Student: What chemical problem does this site on the chemotaxis protein CheW from Caldicoprobacter pose?

Tutor: It is rich in acidic side chains, with arginines and exposed hydrophobic residues among them. An antibody must compensate for the water it strips from those charges while fitting against loops.

Student: The target sequence is: MKLPKSSELKQYIVFEIDEEIYAVDVLFVESIERMAQITRVPHSPYEVLGVINLRGDVIPVMSARRVLGYEEIPLTDATRVAIVRHNEYRIGMIVDRVTEILNVPNDKVQWGVEALDGKRKGVISGLINLGDKPVMVMDIPRTLELLLN

The starting Fv, numbered sequentially along each chain, is: VH: DVQLQESGPSLVKPSQTLSLTCSVTGDSITSGYWSWIRKFPGNRLEYMGYVSKTGRTQYNPSLKSRISITRDTSKNQYYLDLNSVTTEDTATYYCANLPRDYWGQGTLVTVSA VL: DIVLTQSPATLSVTPGNSVSLSCRASQSILIALHWYQQKSHESPRLLIKAASERMSGIPSRFSGSGSGTDFTLSINSVETEDFGMYFCQQAYLAPATFGGGTKLEIK

In silico complex, binder last:
Amino acid sequence: MKLPKSSELKQYIVFEIDEEIYAVDVLFVESIERMAQITRVPHSPYEVLGVINLRGDVIPVMSARRVLGYEEIPLTDATRVAIVRHNEYRIGMIVDRVTEILNVPNDKVQWGVEALDGKRKGVISGLINLGDKPVMVMDIPRTLELLLN
Amino acid sequence: DVQLQESGPSLVKPSQTLSLTCSVTGDSITSGYWSWIRKFPGNRLEYMGYVSKTGRTQYNPSLKSRISITRDTSKNQYYLDLNSVTTEDTATYYCANLPRDYWGQGTLVTVSA
Amino acid sequence: DIVLTQSPATLSVTPGNSVSLSCRASQSILIALHWYQQKSHESPRLLIKAASERMSGIPSRFSGSGSGTDFTLSINSVETEDFGMYFCQQAYLAPATFGGGTKLEIK
Repeated sequence: MKLPKSSELKQYIVFEIDEEIYAVDVLFVESIERMAQITRVPHSPYEVLGVINLRGDVIPVMSARRVLGYEEIPLTDATRVAIVRHNEYRIGMIVDRVTEILNVPNDKVQWGVEALDGKRKGVISGLINLGDKPVMVMDIPRTLELLLN
Repeated sequence: DVQLQESGPSLVKPSQTLSLTCSVTGDSITSGYWSWIRKFPGNRLEYMGYVSKTGRTQYNPSLKSRISITRDTSKNQYYLDLNSVTTEDTATYYCANLPRDYWGQGTLVTVSA
Repeated sequence: DIVLTQSPATLSVTPGNSVSLSCRASQSILIALHWYQQKSHESPRLLIKAASERMSGIPSRFSGSGSGTDFTLSINSVETEDFGMYFCQQAYLAPATFGGGTKLEIK
């Protein structure tokens, strides 16, 4: 039996989608941006709204609400775009708001969580227990794989 | 099976507060977004604001200093308060859950001295 | 706020003919546009969601198209029950806003 090391911390960016709390490993996040004007691209996957111009780079942008199976609501001043990277992909993820960065001990993360409803089953890989408000960990690599295949 | 019903006064004097109740049956107001919308004489529609499933509010900025939307989850009701009304607030007021397309029948409120 | 301009303000049509109603947004709203019908003394009814998605129970003679700033509601072979007001609504950016409406009336 190996005891978890309490000094080992992993960083997460925490955000809201439909007033529920989600986290992404900070290593997948390049930056957090304000909303930019979206240019629609025909024939893209449902979850991809179009492209944005980020400092001269053309970057596709997806709706986290669509990825997680929520209904869309109008964007607000709190709306943010998390620029996520994995392998050759660089894509914006629109979220309702960004709340904080957490440093989480390894023993506070439960991996392999599949007991969620069907709409989130393929894109959630873990749960962070923060007292009475659990935080769902999005699997960015898997989410990008599901959208592109 | 989801039904919304507006209730409140049909006549309000200028400078008073217009207060309306929306009673909801067939669903919990902790589910979805619950709105107030009004239709002026001349058929112009205005989205006034909503209360969310967790109780957060979003108001039309044109009304933000005068509007309050609240709820009572134990009664499954939500409310509109519009302060300092003028005759220009005369309208038919609807409660609604959008885009799920549930509407009350509407209630005409006249603001007159 | 995003302004939606509907044209024409009034559209007179003989039943059996087809019509198109226009809604133009002051900035791109992608496909986040809804079409409502409101008959006299009734609440609005959602016809088309997200520019082109016809709601359950809405006759197939209604269709929506467009994206970005220009949107169209088409009614093939107008029937007598179709007369009334038609509103577009954007749901892209808060606050949600409505167009000024098109009155569809008998010629």

Tutor: Bear in mind that every structure and effect here comes from computation, not experiment.

Student: Light Tyr92 rests against target Leu75, and their backbones share a hydrogen bond. Is the binder worse after light Tyr92→Pro?

Tutor: Yes, it is predicted to bind far worse, and no reliable complex emerges. Proline may bend the loop away from that backbone pairing.

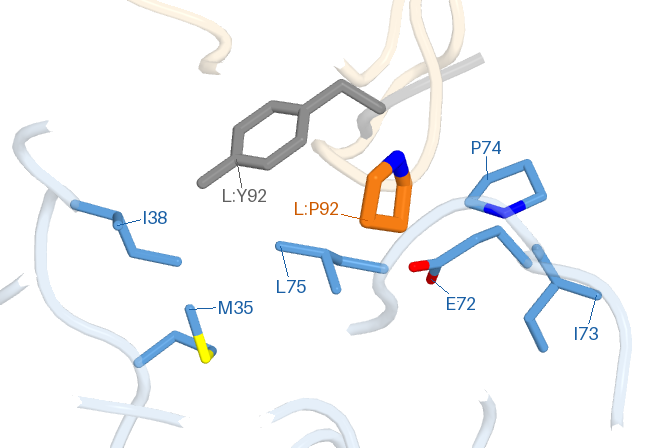
Light Tyr92→Pro near target Ile73, Pro74 and Leu75, with the old side chain gray, the new one orange and target residues blue. These views use one predicted model apiece and draw its polar contacts as dashes; a bond that most other predictions lack is treated as absent in the text.

Student: Light Ala91 only grazes target Ile73 and Pro74. Does light Ala91→Tyr leave binding increased, decreased or unchanged?

Tutor: About unchanged, as modelled. The ring reaches target Glu72, apparently for little net benefit, so the starting Fv remains the working design.

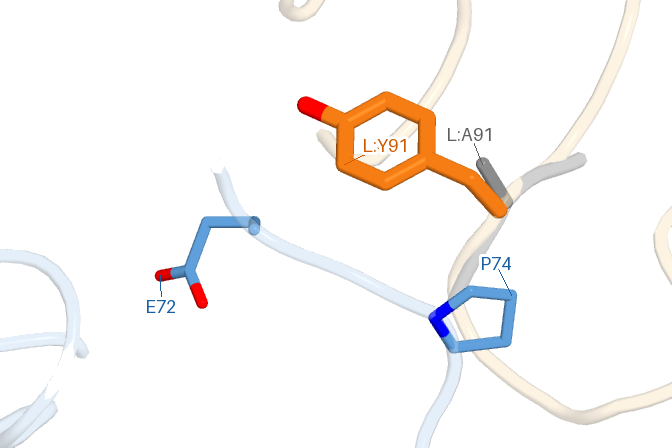
Light Ala91→Tyr with target Glu72 and Pro74.

Student: Heavy Ser52 hydrogen-bonds to target Glu19, and light Ala94 pairs backbones with target Leu75. Would heavy Ser52→Lys + light Ala94→Gly mature affinity?

Tutor: No, predicted affinity erodes sharply, with no dependable docking. Lysine may be too long despite its suitable charge, or glycine may loosen the loop; this mutant cannot separate them.

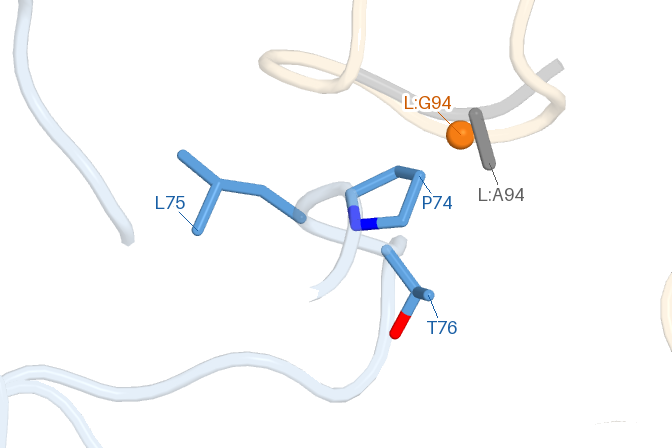
Light Ala94→Gly beside target Pro74, Leu75 and Thr76.

Student: Heavy Pro99 just brushes target Glu71. Should I expect heavy Pro99→Val to boost binding?

Tutor: Yes, a boost is predicted. Valine settles against target Glu71, and neighbouring heavy Arg100 gains a salt bridge to the same glutamate. Removing proline plausibly lets the loop adjust. This becomes the working design.

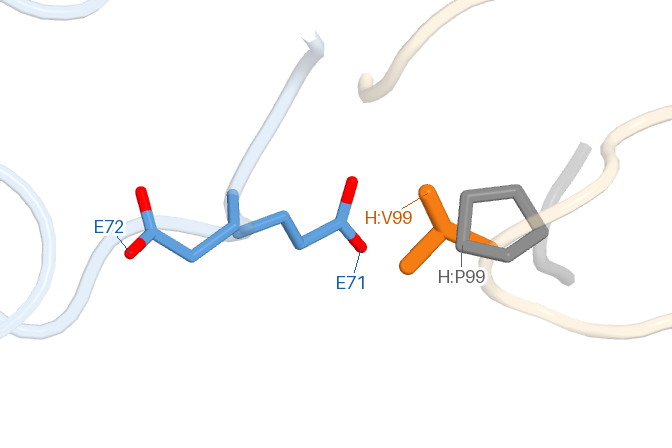
Heavy Pro99→Val with target Glu71 and Glu72.

Student: Heavy Lys53 now forms salt bridges with target Asp18 and Glu20 and bonds to Asp18's backbone. Heavy Arg56 pairs with target Glu16 and Glu19, though near target Arg97. Is binding worse after heavy Lys53→Arg + heavy Arg56→Met?

Tutor: Yes, far worse in the prediction, and the binding mode is uncertain. Losing the Arg56 salt bridges probably outweighs any relief of repulsion, although the bulkier arginine at heavy 53 could contribute.

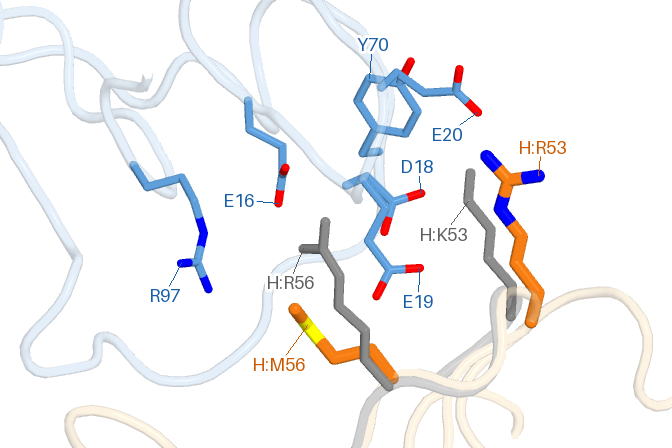
Heavy Lys53→Arg + heavy Arg56→Met, overlaid on the earlier pose, with target Glu16, Asp18, Glu19, Glu20 and Arg97.

Student: Heavy Tyr33 hydrogen-bonds to target Asp18 and Arg65 and leans on Ile73, while light Tyr92 and Leu93 touch target Leu75. How would you classify heavy Tyr33→Leu + light Tyr92→Ile + light Leu93→Met?

Tutor: Computed binding is greatly decreased, with no trustworthy arrangement. Leucine cannot supply the hydroxyl bonds of heavy Tyr33, a possible cause, but any of these replacements may matter.

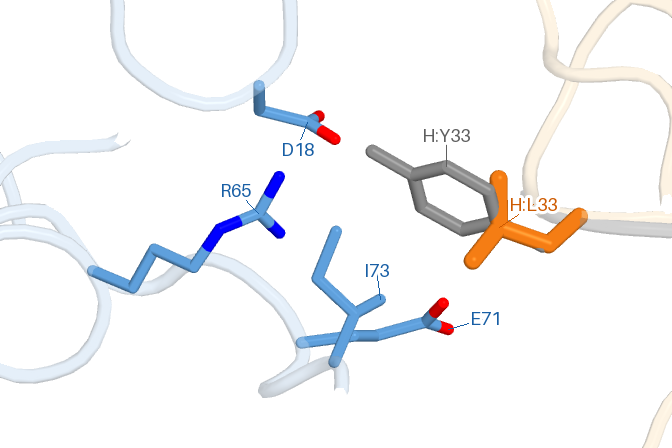
Heavy Tyr33→Leu, overlaid on the earlier pose, with target Asp18, Arg65 and Ile73.

Student: Light Ala91 still skims target Ile73 and Pro74, and light Leu93 contacts only Leu75. Would light Ala91→Ser + light Leu93→Tyr count as affinity-maturing?

Tutor: Yes, predicted affinity improves, and both enter the working design. Serine stays peripheral. Tyrosine lies against target Leu75 and Thr76 and hydrogen-bonds to the backbones of Thr76 and Asp77 and to the Asp77 side chain. That network is the likelier explanation, though neither replacement is isolated.

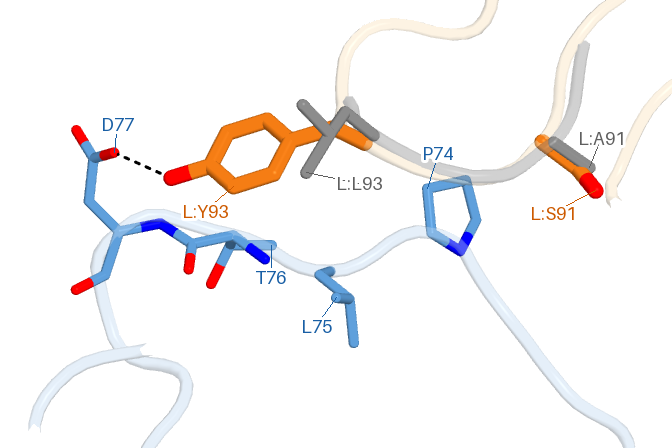
Light Ala91→Ser + light Leu93→Tyr along target Pro74 through Asp77.

Student: Heavy Val99 and Arg100 both engage target Glu71. Is a boost likely from heavy Val99→Phe + heavy Arg100→Tyr?

Tutor: No, expect a steep decline. No convincing complex is predicted. The charge facing target Glu71 is gone, and two rings may also crowd the loop.

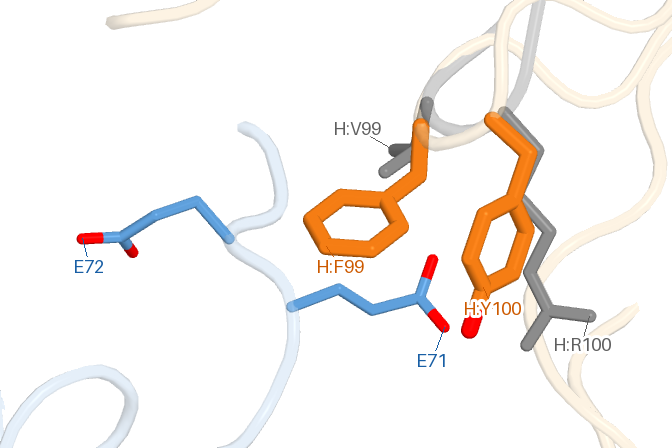
Heavy Val99→Phe + heavy Arg100→Tyr near target Glu71 and Glu72.

Student: What about replacing only the arginine that pairs with target Glu71? Does heavy Arg100→Leu bind worse than the working design?

Tutor: Yes, it is modelled as far worse. Leucine finds no lasting partner. Heavy Leu98 picks up target Ile73, but heavy Val99 leaves Glu71, and heavy Lys53 loses Glu20 and the Asp18 backbone. The salt bridge therefore seems to help position the wider heavy-chain interface.

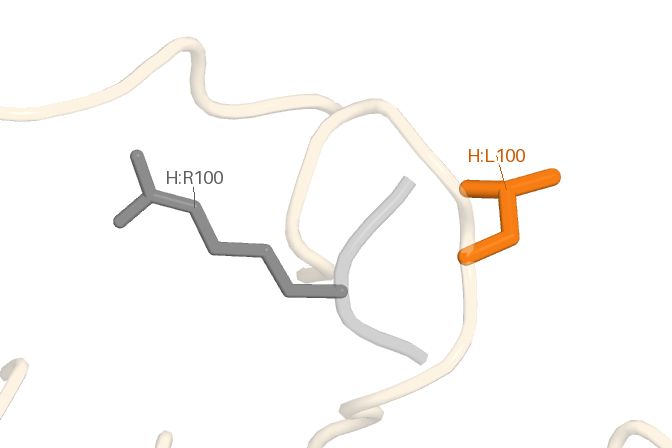
Heavy Arg100→Leu, with the old binder overlaid on the new pose and no target residue near enough to draw.

Student: Light Tyr93 spans target Leu75, Thr76 and Asp77. Is binding increased, decreased or unchanged by light Tyr93→Asp?

Tutor: Strongly decreased in the prediction, without a credible placement. Aspartate lacks the ring's reach and surface, and probably repels target Asp77.

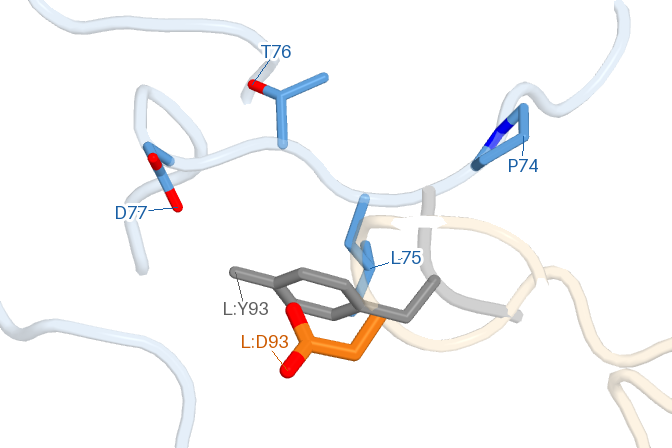
Light Tyr93→Asp beside target Leu75, Thr76 and Asp77.

Student: Heavy Ser52 retains its hydrogen bond to target Glu19. Would heavy Ser52→Glu mature affinity?

Tutor: No, computed affinity falls a long way, and the docking is unreliable. Repulsion from target Glu19 is plausible. Since the mutant carrying lysine here also fares badly, size may matter as well.

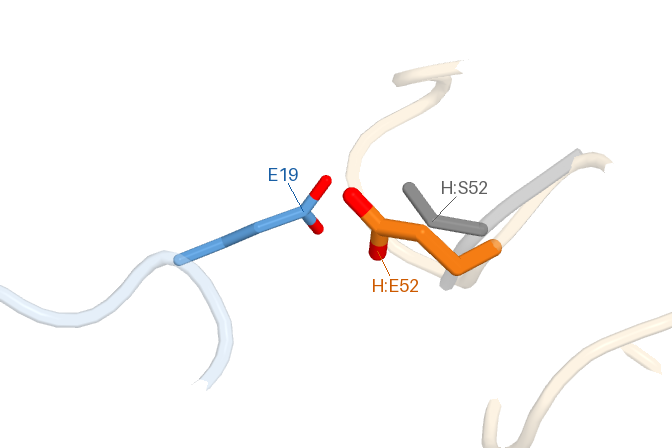
Heavy Ser52→Glu, overlaid on the earlier pose, with target Glu19.

Student: Heavy Tyr50 and Gln58 lightly touch target Ile73 and Thr76 respectively, and light Ala94 bonds to the Leu75 backbone. Should heavy Tyr50→Leu + heavy Gln58→Thr + light Ala94→Tyr boost binding?

Tutor: No, a large decline is expected. The new tyrosine keeps the backbone bond and meets target Pro74 and Thr76, but neither heavy replacement holds a contact. Light Tyr93 stops packing against target Thr76, and heavy Lys53 loses Glu20 and the Asp18 backbone. Together the replacements may shift how the antibody sits.

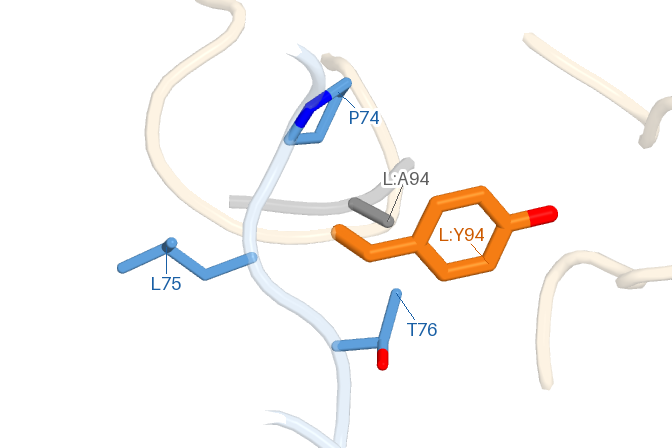
Light Ala94→Tyr with target Pro74, Leu75 and Thr76.

Student: Heavy Gln58 grazes target Thr76, light Ile31 lies against target Arg40, and light Ala32 has no stable contact. Is the binder worse after heavy Gln58→Leu + light Ile31→Thr + light Ala32→Tyr?

Tutor: No, it is predicted to bind better, and all three join the working design. Leucine and threonine keep their predecessors' contacts, while light Tyr32 hydrogen-bonds to target Arg66 and Glu72 and rests on the latter. Its hydroxyl can both donate and accept, which may explain the gain, though the other replacements could share in it.

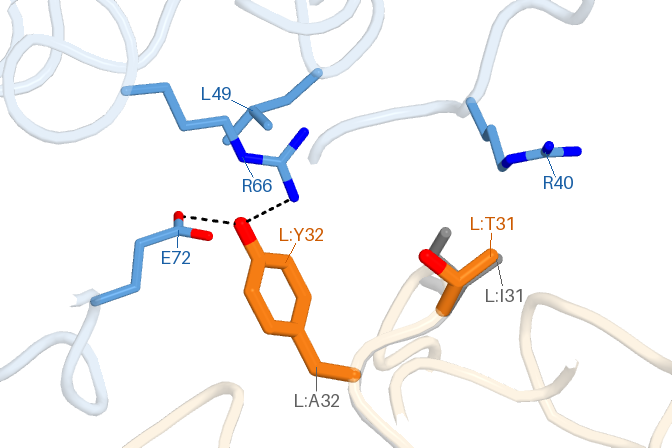
Light Ile31→Thr + light Ala32→Tyr with target Arg40, Leu49, Arg66 and Glu72.

Student: Heavy Tyr33 holds target Asp18, Arg65 and Ile73, heavy Tyr50 brushes Ile73, and heavy Lys53 bridges Asp18 and Glu20. How would you classify heavy Tyr33→His + heavy Tyr50→His + heavy Lys53→Gly?

Tutor: Predicted binding is decreased. Heavy His33 keeps target Asp18 and Ile73 but not Arg65, and the other two make no lasting contact. Heavy Ser52 and the Thr54 backbone also lose hydrogen bonds to target Glu19, suggesting a looser grip on the whole acidic turn.

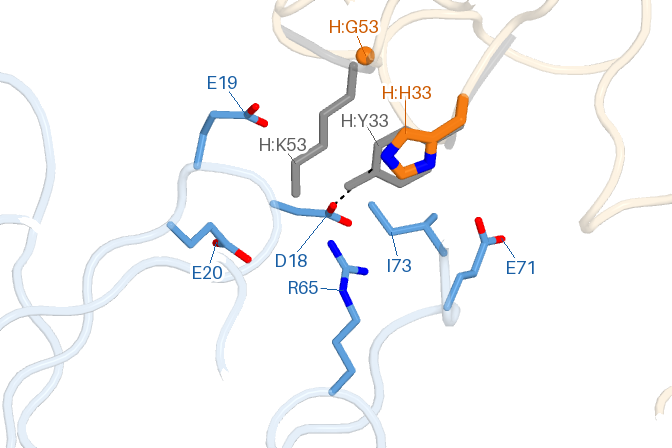
Heavy Tyr33→His + heavy Lys53→Gly with target Asp18, Glu19, Glu20, Arg65 and Ile73.

Student: With heavy Tyr33 bonded to target Asp18 and Arg65, light Leu30 against Ile38, and light Tyr93 along Leu75 to Asp77, should I expect a boost from heavy Tyr33→Phe + light Leu30→Met + light Tyr93→Ser?

Tutor: No, expect a severe decline, with no well-defined complex. Losing one tyrosine's hydroxyl and the other's ring probably costs bonds and packing, but the individual effects are unresolved.

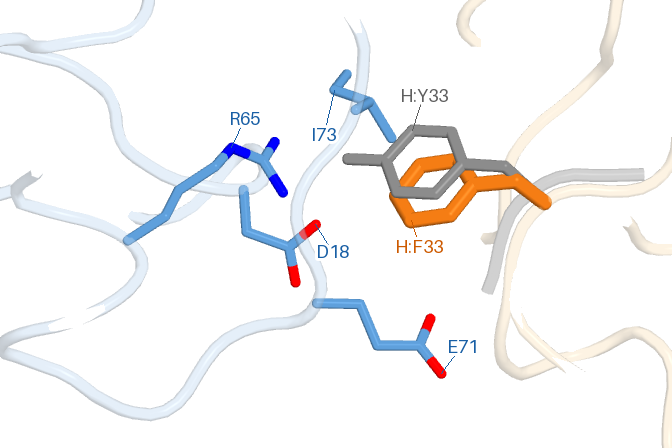
Heavy Tyr33→Phe, overlaid on the earlier pose, with target Asp18, Arg65 and Ile73.

Student: Which design comes out best overall?

Tutor: The one carrying heavy Gln58→Leu + Pro99→Val and light Ile31→Thr + Ala32→Tyr + Ala91→Ser + Leu93→Tyr. It is predicted to bind far better than the start, with a confidently modelled interface.

Its sequence is: VH: DVQLQESGPSLVKPSQTLSLTCSVTGDSITSGYWSWIRKFPGNRLEYMGYVSKTGRTLYNPSLKSRISITRDTSKNQYYLDLNSVTTEDTATYYCANLVRDYWGQGTLVTVSA VL: DIVLTQSPATLSVTPGNSVSLSCRASQSILTYLHWYQQKSHESPRLLIKAASERMSGIPSRFSGSGSGTDFTLSINSVETEDFGMYFCQQSYYAPATFGGGTKLEIK

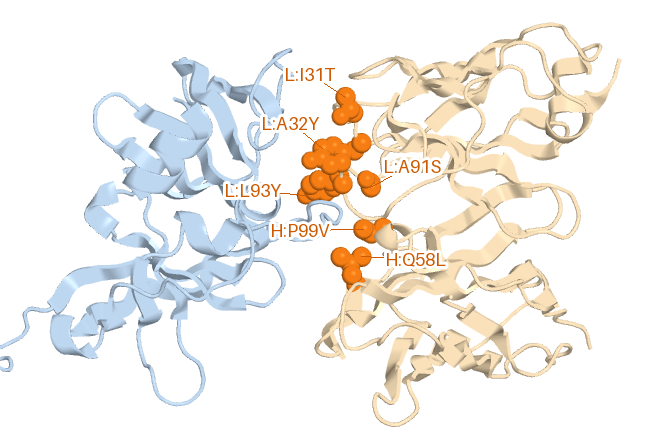
The final complex, with the target pale blue, the binder pale orange and side chains that differ from the start as orange spheres.

Student: So what does this target want from a binder?

Tutor: The predictions favor positive side chains facing its acids: heavy Lys53 and Arg56 at target Glu16 through Glu20, and heavy Arg100 at Glu71, with valine preferred to proline beside it. Small hydroxyl residues at heavy 52 and 54 suit target Glu19. Tyrosines at heavy 33, light 32 and light 93 combine packing with hydrogen bonds, while light 92 and 94 pair with the backbone of target Leu75.

They disfavor acids at heavy 52 or light 93, proline at light 92, and removal of those positive charges. Extra bulk alone is not enough: a new ring appears most useful where its hydroxyl finds partners and existing contacts survive.